The nanobody covered a surface made mostly of loops on a fimbrial-type adhesion domain-containing protein from Chromobacterium. This patch combined positively charged side chains with exposed glycine and proline backbone, and a strand at its edge supplied an asparagine. Every structure and every effect on binding described here was computed, and none was measured.

Target sequence: MPLTTARRGRLHLFINSPFTGSVSVPEFKVLDLYGNMTSPKPMSVRPIMSLFMSVNVVVPPRCQLAAGQQTSIDFGALSPAQLASPGAGRQGVVKRNFQIQCSNVSAKVKVSLALEGRPYGQDARYLKTSHGGIAIAMESGGKLVPPSRPGSTPASNQLIPIALDYSSLKAQFDLLAWPVKMQPRPEPGAFQGNATLLFDFE

Starting nanobody: QVQLQESGGGLVQPGGSLRLSCAASGSISTPEDMGWYRQPPGKQREWVATIEKGGYATYADSVKGRFAISRDNAKNTVYLQMNDLKPEDTAVYYCNAMLDDIPSWGQGTQVTVSS

Predicted structure:
């Protein structure tokens, strides 16, 4: 018989990478046109027209989680005593290390990551879930990372700096997540939070 | 598929008021959150206010005490009452609705507060 009084939570992460960057190809000659102005010729020794082309290609910087990584964080079954209070520190924490692969990122470009999602209405430090009495805390680099509202530019405290290896275009970061009770005794039931990983290129 | 249509924008003098409305249409459940964002000229879009299905409202600091958000769940419509308008409130105002953690956006309505 399953334990129907337990709280089971899950955090889903989705990937969204914004577009930035450009590449130029310098001007090059495509063709020359020669003519014969008189009869009998000769053909002109210089072209009467030359066609040149230049190309400016916008090559987007892009980052994503490396393939095969689990993007779902399962908190398992939790009793009310196993849920942290707001601001009381971590309890029931799940840690993940995520591998990042980037492309088209120059050494002049800084990479950061935001966790886009709905904040808990009464305390924007935490991610809103499907359960009105339970939110999710997220932390990276020893710092709480509040969710960035969809459609807003992330604030500096909502950004996780990414230490990219520009030779391999790989990086990694740690994410700590734990459920937070936003009521003294949240009702039994499942909870699910959703956050989108949004890469920022500066 | 949710479609959002804003109305009620316009030109107003400083200290004036406007009421924006936004109706959600299509075959939908009641959205969890509805809200308003704005994009001032030459600036990035910023959050203004959100109201949850149960009526809990939150506001950006810059509009607290001047703006009031409300919703009619039967009509899937959200309202923004804007009072004591200031020139910095000039922006395109976008309606937002959240259903199953997927945002939908309106096309925007212009609010201009002339100084």
């Amino acid at each position: 018989m399953p334990l129907t009084t337990a709280r089971r939570g899950r955090l889903h992460l989705f990937i969204n990478s914004p577009f930035t960057g450009s590449v130029s190809v310098p001007e090059f000659k495509v063709l020359d046109l020669y003519g014969n102005m008189t009869s009998p010729k000769p053909m002109s020794v210089r072209p009467i027209m030359s066609l040149f082309m230049s190309v400016n290609v916008v090559v987007p910087p892009r980052c994503q989680l490396a393939a095969g990584q689990q993007t779902s964080i399962d908190f398992g079954a939790l009793s009310p005593a196993q849920l942290a209070s707001p601001g009381a520190g971590r309890q029931g924490v799940v840690k993940r290390n995520f591998q990042i692969q980037c492309s088209n990122v120059s050494a002049k470009v800084k990479v950061s990551l935001a966790l886009e999602g709905r904040p808990y209405g009464q305390d924007a430090r935490y991610l809103k879930t499907s359960h009105g009495g339970i939110a999710i805390a997220m932390e990276s680099g020893g710092k709480l990372v509040p969710p960035s509202r969809p459609g807003s530019t992330p604030a500096s405290n909502q950004l996780i700096p990414i230490a990219l290896d520009y030779s391999s275009l790989k990086a990694q970061f740690d994410l700590l997540a734990w459920p937070v009770k936003m009521q003294p005794r949240p009702e039994p039931g499942a909870f699910q939070g959703n956050a989108t990983l949004l890469f920022d290129f500066e | 598929q949710v479609q959002l249509q804003e109305s009620g924008g316009g030109l107003v003098q400083p200290g004036g008021s406007l009421r924006l409305s936004c109706a959600a249409s299509g075959s939908i459940s009641t959205p969890e959150d509805m809200g308003w964002y704005r994009q001032p000229p030459g600036k990035q879009r910023e959050w203004v206010a959100t109201i949850e299905k149960g009526g809990y409202a939150t506001y950006a600091d810059s509009v607290k005490g001047r703006f009031a958000i409300s919703r009619d769940n039967a009509k899937n419509t959200v309202y923004l009452q804007m009072n004591d308008l200031k020139p910095e409130d000039t922006a395109v105002y976008y309606c937002n609705a959240m259903l199953d953690d997927i945002p939908s956006w309106g096309q925007g309505t212009q609010v201009t507060v002339s100084s």

Numbering runs sequentially along each chain and follows no antibody scheme. The starting design served as the first running best.

## Mutant 1: D33S and Y56W

The binder's Asp33, in CDR1, formed a salt bridge with target Arg118, while Tyr56, in CDR2, lay against target Gly121 and Gln122. Replacing both was predicted to impair binding. The mutant could not be placed reliably. Lost charge or the bulkier ring could have been responsible.

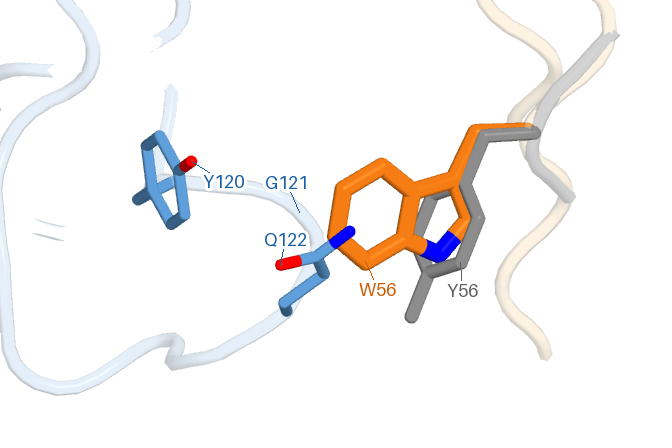
Y56W is overlaid on the earlier pose near target Tyr120, Gly121 and Gln122, with the old side chain gray, the new one orange and target residues blue. The close-ups each come from a single predicted structure, whose polar contacts are dashed; only those that persist from model to model count as bonds in the text.

## Mutant 2: T58F

Thr58, in the binder's CDR2, rested on target Gly121. Phenylalanine here was expected to reduce affinity. No dependable pose emerged, so it is only an inference that the large ring fitted this setting less well than a compact side chain.

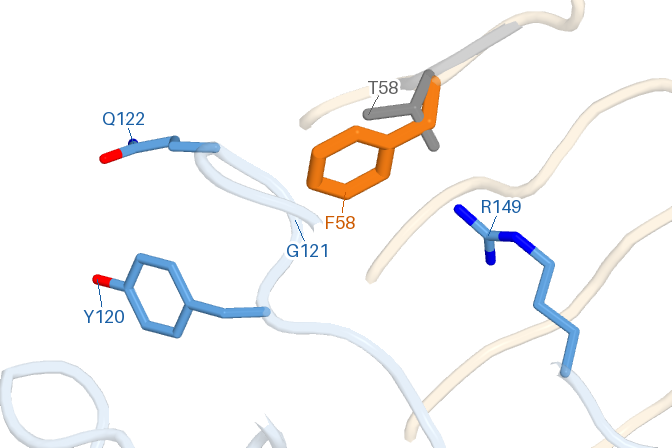
T58F is overlaid on the earlier pose near target Tyr120, Gly121, Gln122 and Arg149.

## Mutant 3: Y56F and P103S

Binder Tyr56 touched target Gly121 and Gln122, and Pro103, in CDR3, leaned on target Pro150. Predicted binding was reduced, and the binding geometry became uncertain. One mutation removed a hydroxyl and the other a rigid, nonpolar ring, but their effects could not be separated.

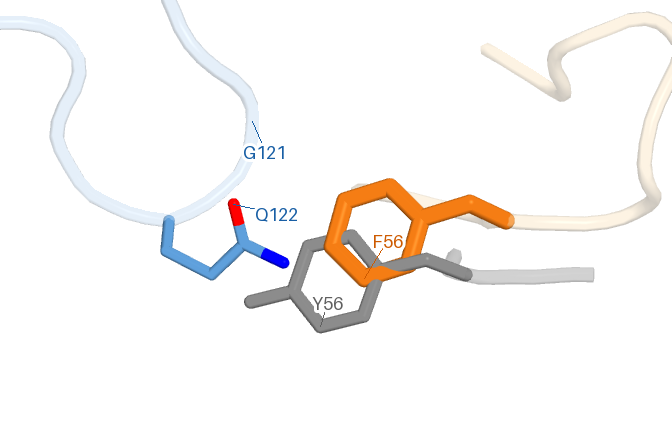
Y56F is shown beside target Gly121 and Gln122.

## Mutant 4: D33T and D101N

Both binder aspartates paired with target Arg118, and Asp101, in CDR3, also hydrogen-bonded to target Asn194. Neutralizing them was predicted to impair binding. No reliable complex formed in the model, plausibly because threonine and asparagine can hydrogen-bond but cannot balance an arginine's charge.

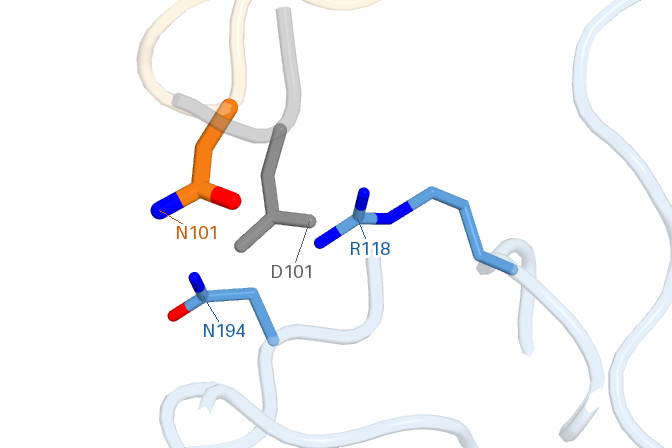
D101N is overlaid on the earlier pose near target Arg118 and Asn194.

## Mutant 5: T50V and M98V

The binder's Thr50, in CDR2, only grazed target Arg149, whereas Met98, in CDR3, lay against target Arg118 and Pro150. The valine pair was expected to reduce affinity. Its placement was unresolved. Val98 may have been too short to reach across, although T50V could also have contributed.

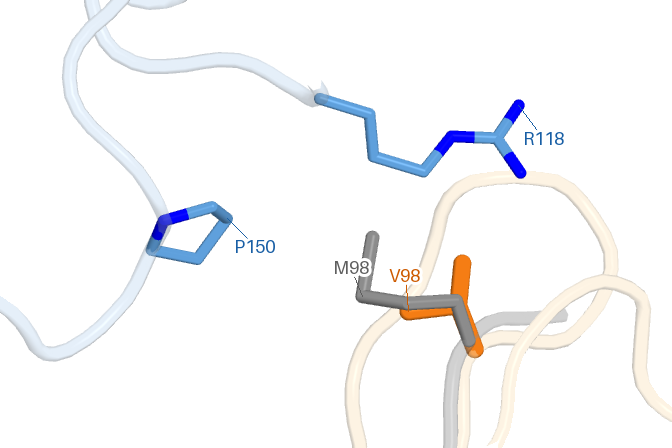
M98V is overlaid on the earlier pose near target Arg118 and Pro150.

## Mutant 6: T58Q

Glutamine replaced the binder threonine that sat on target Gly121. Predicted binding was reduced, leaving the starting design as the running best. Without a trustworthy pose, one could only suggest that a long, flexible polar chain had little to gain beside a glycine.

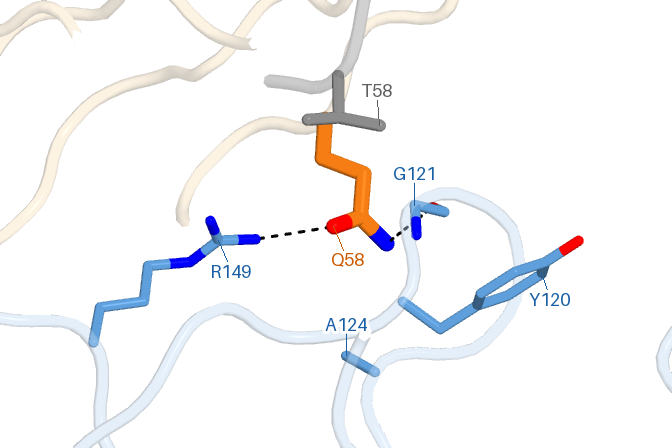
T58Q is shown with target Tyr120, Gly121, Ala124 and Arg149.

## Mutant 7: T58F and M98F

Phenylalanines replaced binder Thr58, on target Gly121, and Met98, on target Arg118 and Pro150. The pair was predicted to improve binding greatly and became the running best.

Phe58 covered Gly121 and Gln122, which binder Tyr56 no longer touched. Phe98 kept the methionine's partners, and the binder's Glu32 gained a salt bridge with Arg118. A flat aromatic ring can stack against both arginine and proline. Since T58F alone had been unfavorable, M98F was the likelier source of the gain, though it was never tried by itself and the two may have cooperated.

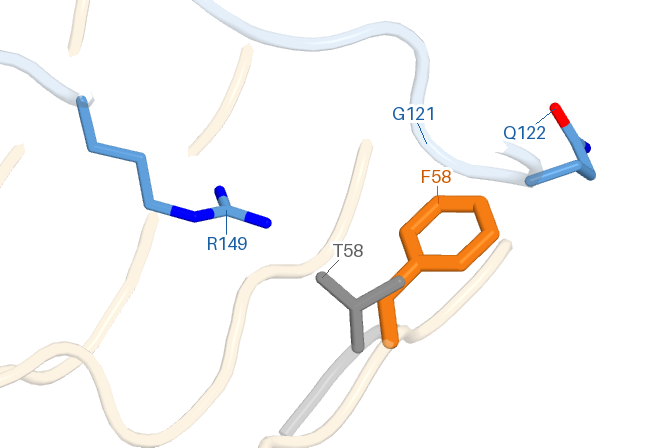
T58F is shown with target Gly121, Gln122 and Arg149.

## Mutant 8: F98L

In the new running best, binder Phe98 lay against target Arg118 and Pro150. Leucine in its place was expected to reduce affinity sharply. The pose became unreliable, suggesting that hydrophobicity without the ring's broad face was insufficient.

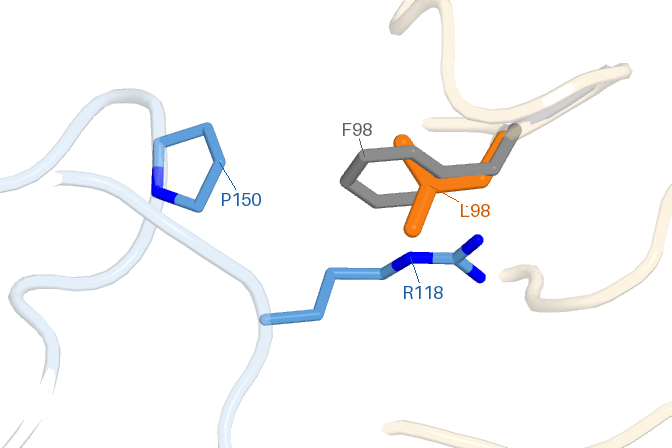
F98L is overlaid on the earlier pose near target Arg118 and Pro150.

## Mutant 9: F98W

Tryptophan replaced the same binder ring on target Arg118 and Pro150. Predicted binding was greatly reduced. Trp98 still reached both partners, but the binder's framework Trp105 lost its contact with Pro150. The larger ring may have crowded its neighbor, so aromatic character alone was apparently not enough.

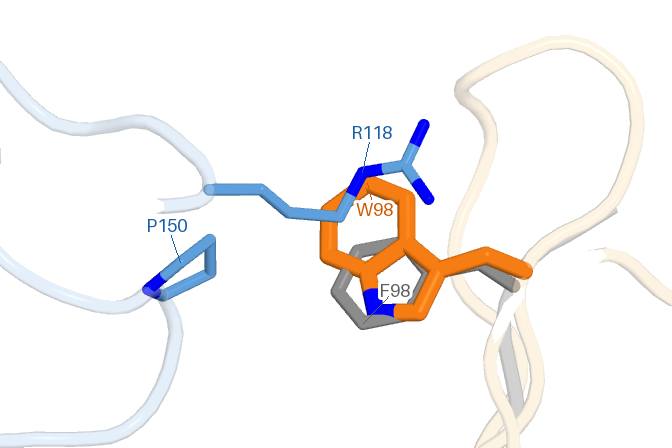
F98W is shown with target Arg118 and Pro150.

## Mutant 10: D33F and D101N

Binder Asp33 now formed salt bridges with target Arg118 and Lys128, while Asp101 engaged Arg118 and Asn194. Changing both was predicted to impair binding severely. No credible pose remained. As in mutant 4, removing negative charge from a basic patch was the likely cause, with neither aspartate's share isolated.

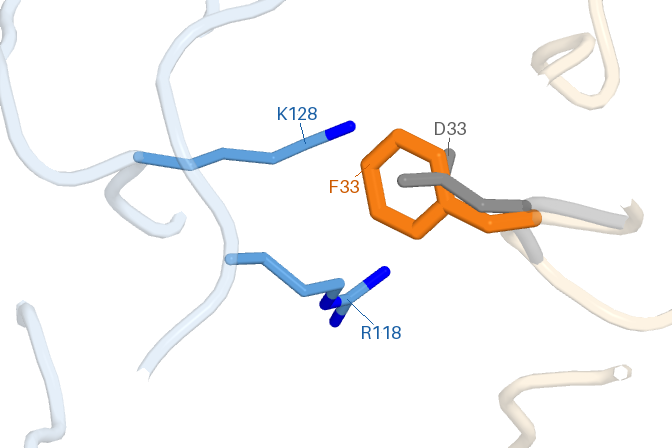
D33F is overlaid on the earlier pose near target Arg118 and Lys128.

## Mutant 11: T50N and F98Y

The binder's Thr50 brushed target Arg149, and Phe98 rested on target Arg118 and Pro150. Together these mutations were expected to reduce affinity substantially. The complex was poorly defined. Tyrosine's hydroxyl may have lacked room, but Asn50 could not be excluded as the cause.

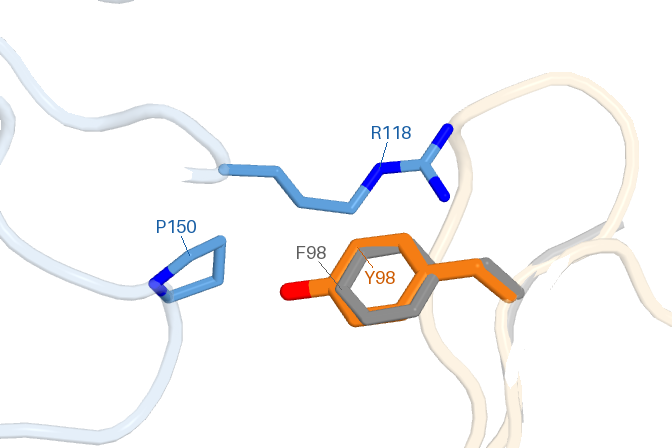
F98Y is overlaid on the earlier pose near target Arg118 and Pro150.

## Mutant 12: E32M and D101E

Binder Glu32, in CDR1, and Asp101 both paired with target Arg118, and Asp101 also hydrogen-bonded to Asn194. Predicted binding was much reduced, with no settled pose. Methionine removed a charge, while glutamate kept one but extended its reach. Either could have upset the arrangement around the arginine.

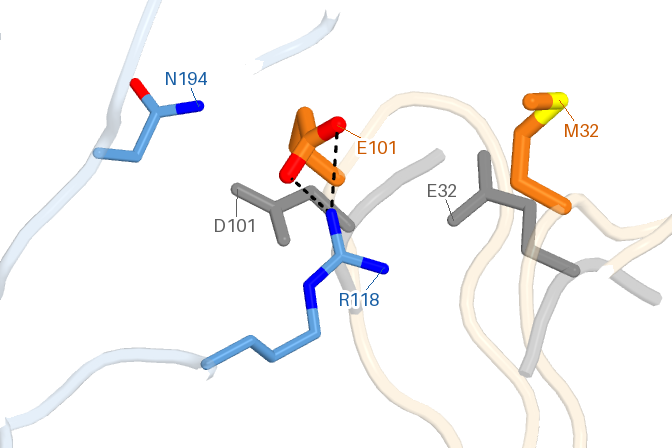
D101E and E32M are shown with target Arg118 and Asn194.

## Mutant 13: F58L and F98L

Leucines replaced binder Phe58, on target Gly121 and Gln122, and Phe98, on target Arg118 and Pro150. This was predicted to impair binding strongly. The mutant found no convincing placement. F98L alone had done the same, so little could be learned about Leu58.

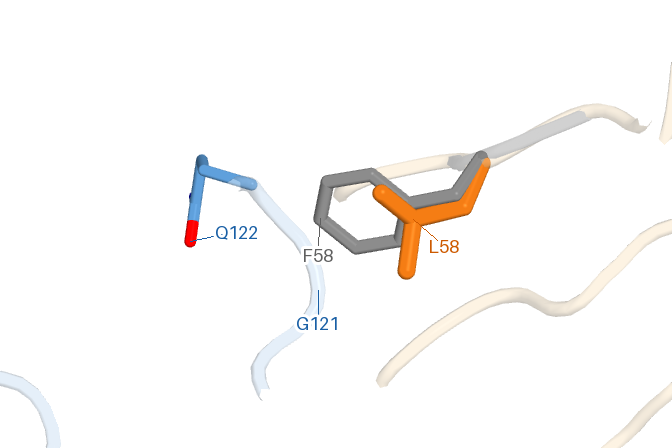
F58L is overlaid on the earlier pose near target Gly121 and Gln122.

## Mutant 14: F58V

Valine replaced the binder ring covering target Gly121 and Gln122, with Phe98 retained. The mutation was expected to enhance affinity, and this mutant became the running best.

Val58 made only light contact with Gly121 and Arg149. However, binder Tyr56 returned to Gly121 and Gln122, and framework Tyr37 regained its packing against target Pro150. The smaller side chain probably helped by making room for Tyr56.

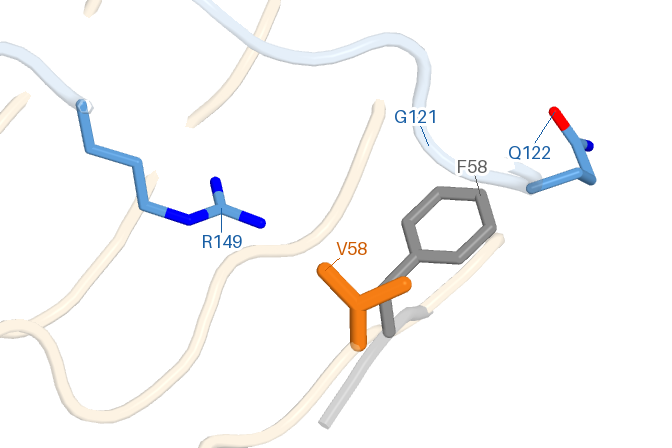
F58V is shown with target Gly121, Gln122 and Arg149.

## Mutant 15: Y56I

With binder Tyr56 back on target Gly121 and Gln122, it was changed to isoleucine. Predicted binding was reduced. Ile56 touched Gln122 but not Gly121, presumably because a branched chain could not lie along the loop as a flat ring did.

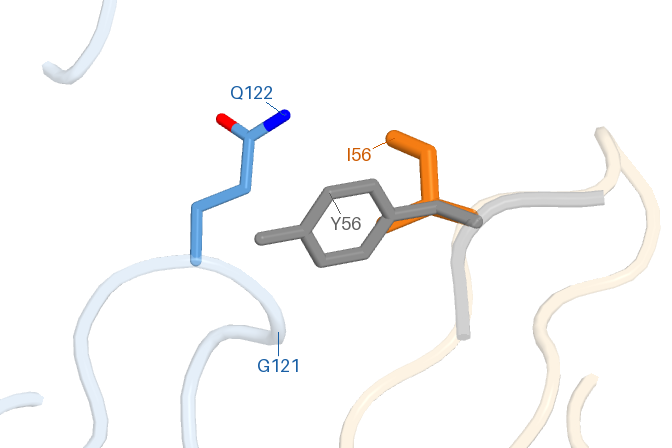
Y56I is shown with target Gly121 and Gln122.

## Mutant 16: F98L

Leucine again replaced binder Phe98 on target Arg118 and Pro150, this time alongside Val58. It was predicted to impair binding heavily. The pose was again indeterminate, indicating that the preference for phenylalanine held with either residue at position 58.

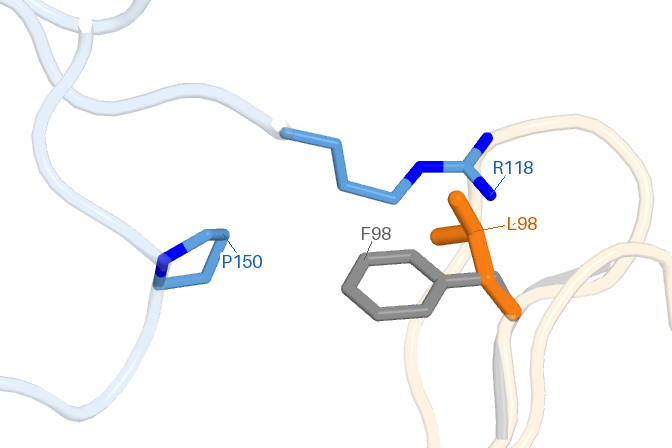
F98L is overlaid on the pose of the Val58 design near target Arg118 and Pro150.

## The resulting design

The overall best was mutant 14, which differed from the start by T58V and M98F. Its predicted binding was greatly improved over the starting design, although the modelled interface was only moderately confident.

Final nanobody: QVQLQESGGGLVQPGGSLRLSCAASGSISTPEDMGWYRQPPGKQREWVATIEKGGYAVYADSVKGRFAISRDNAKNTVYLQMNDLKPEDTAVYYCNAFLDDIPSWGQGTQVTVSS

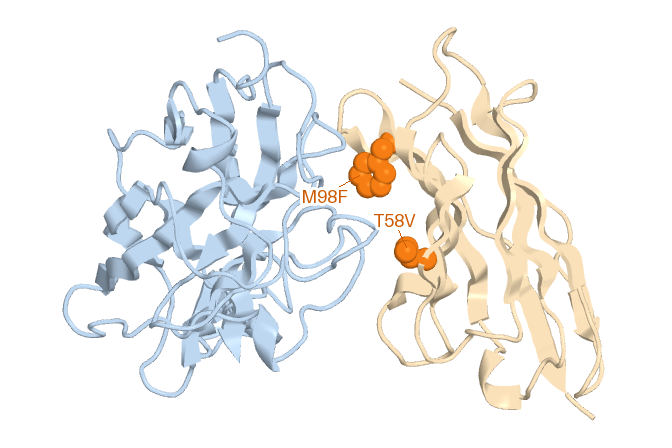
The whole final complex is shown with the target pale blue, the binder pale orange and the side chains that differ from the start as orange spheres.

## What the predictions favored

The interface centered on target Arg118 and Pro150, and the predictions favored phenylalanine at binder position 98 against both. Leucine and tryptophan were much poorer, while valine and tyrosine appeared only in unfavorable pairs.

Around that ring, they favored acidic side chains: Glu32, Asp33 and Asp101 for target Arg118, with Asp33 and the unmutated Glu52 meeting target Lys128. Asp101 also bonded to target Asn194. Every mutant that removed one of these charges fared worse, though each carried a second mutation.

At target Gly121 and Gln122, the preferred arrangement was tyrosine at binder position 56 beside a small, branched residue at 58, with bulky or long side chains at 58 best avoided.

The binder's framework completed the surface. Tyr37 and Trp105 lay on target Pro150 and Gly151, Trp47 lay on Arg149, and hydrogen bonds ran from Tyr37 and Arg45 to the loop's backbone and from Gln44 to Thr153. These positions went untested, but the predictions favored leaving their packing uncrowded.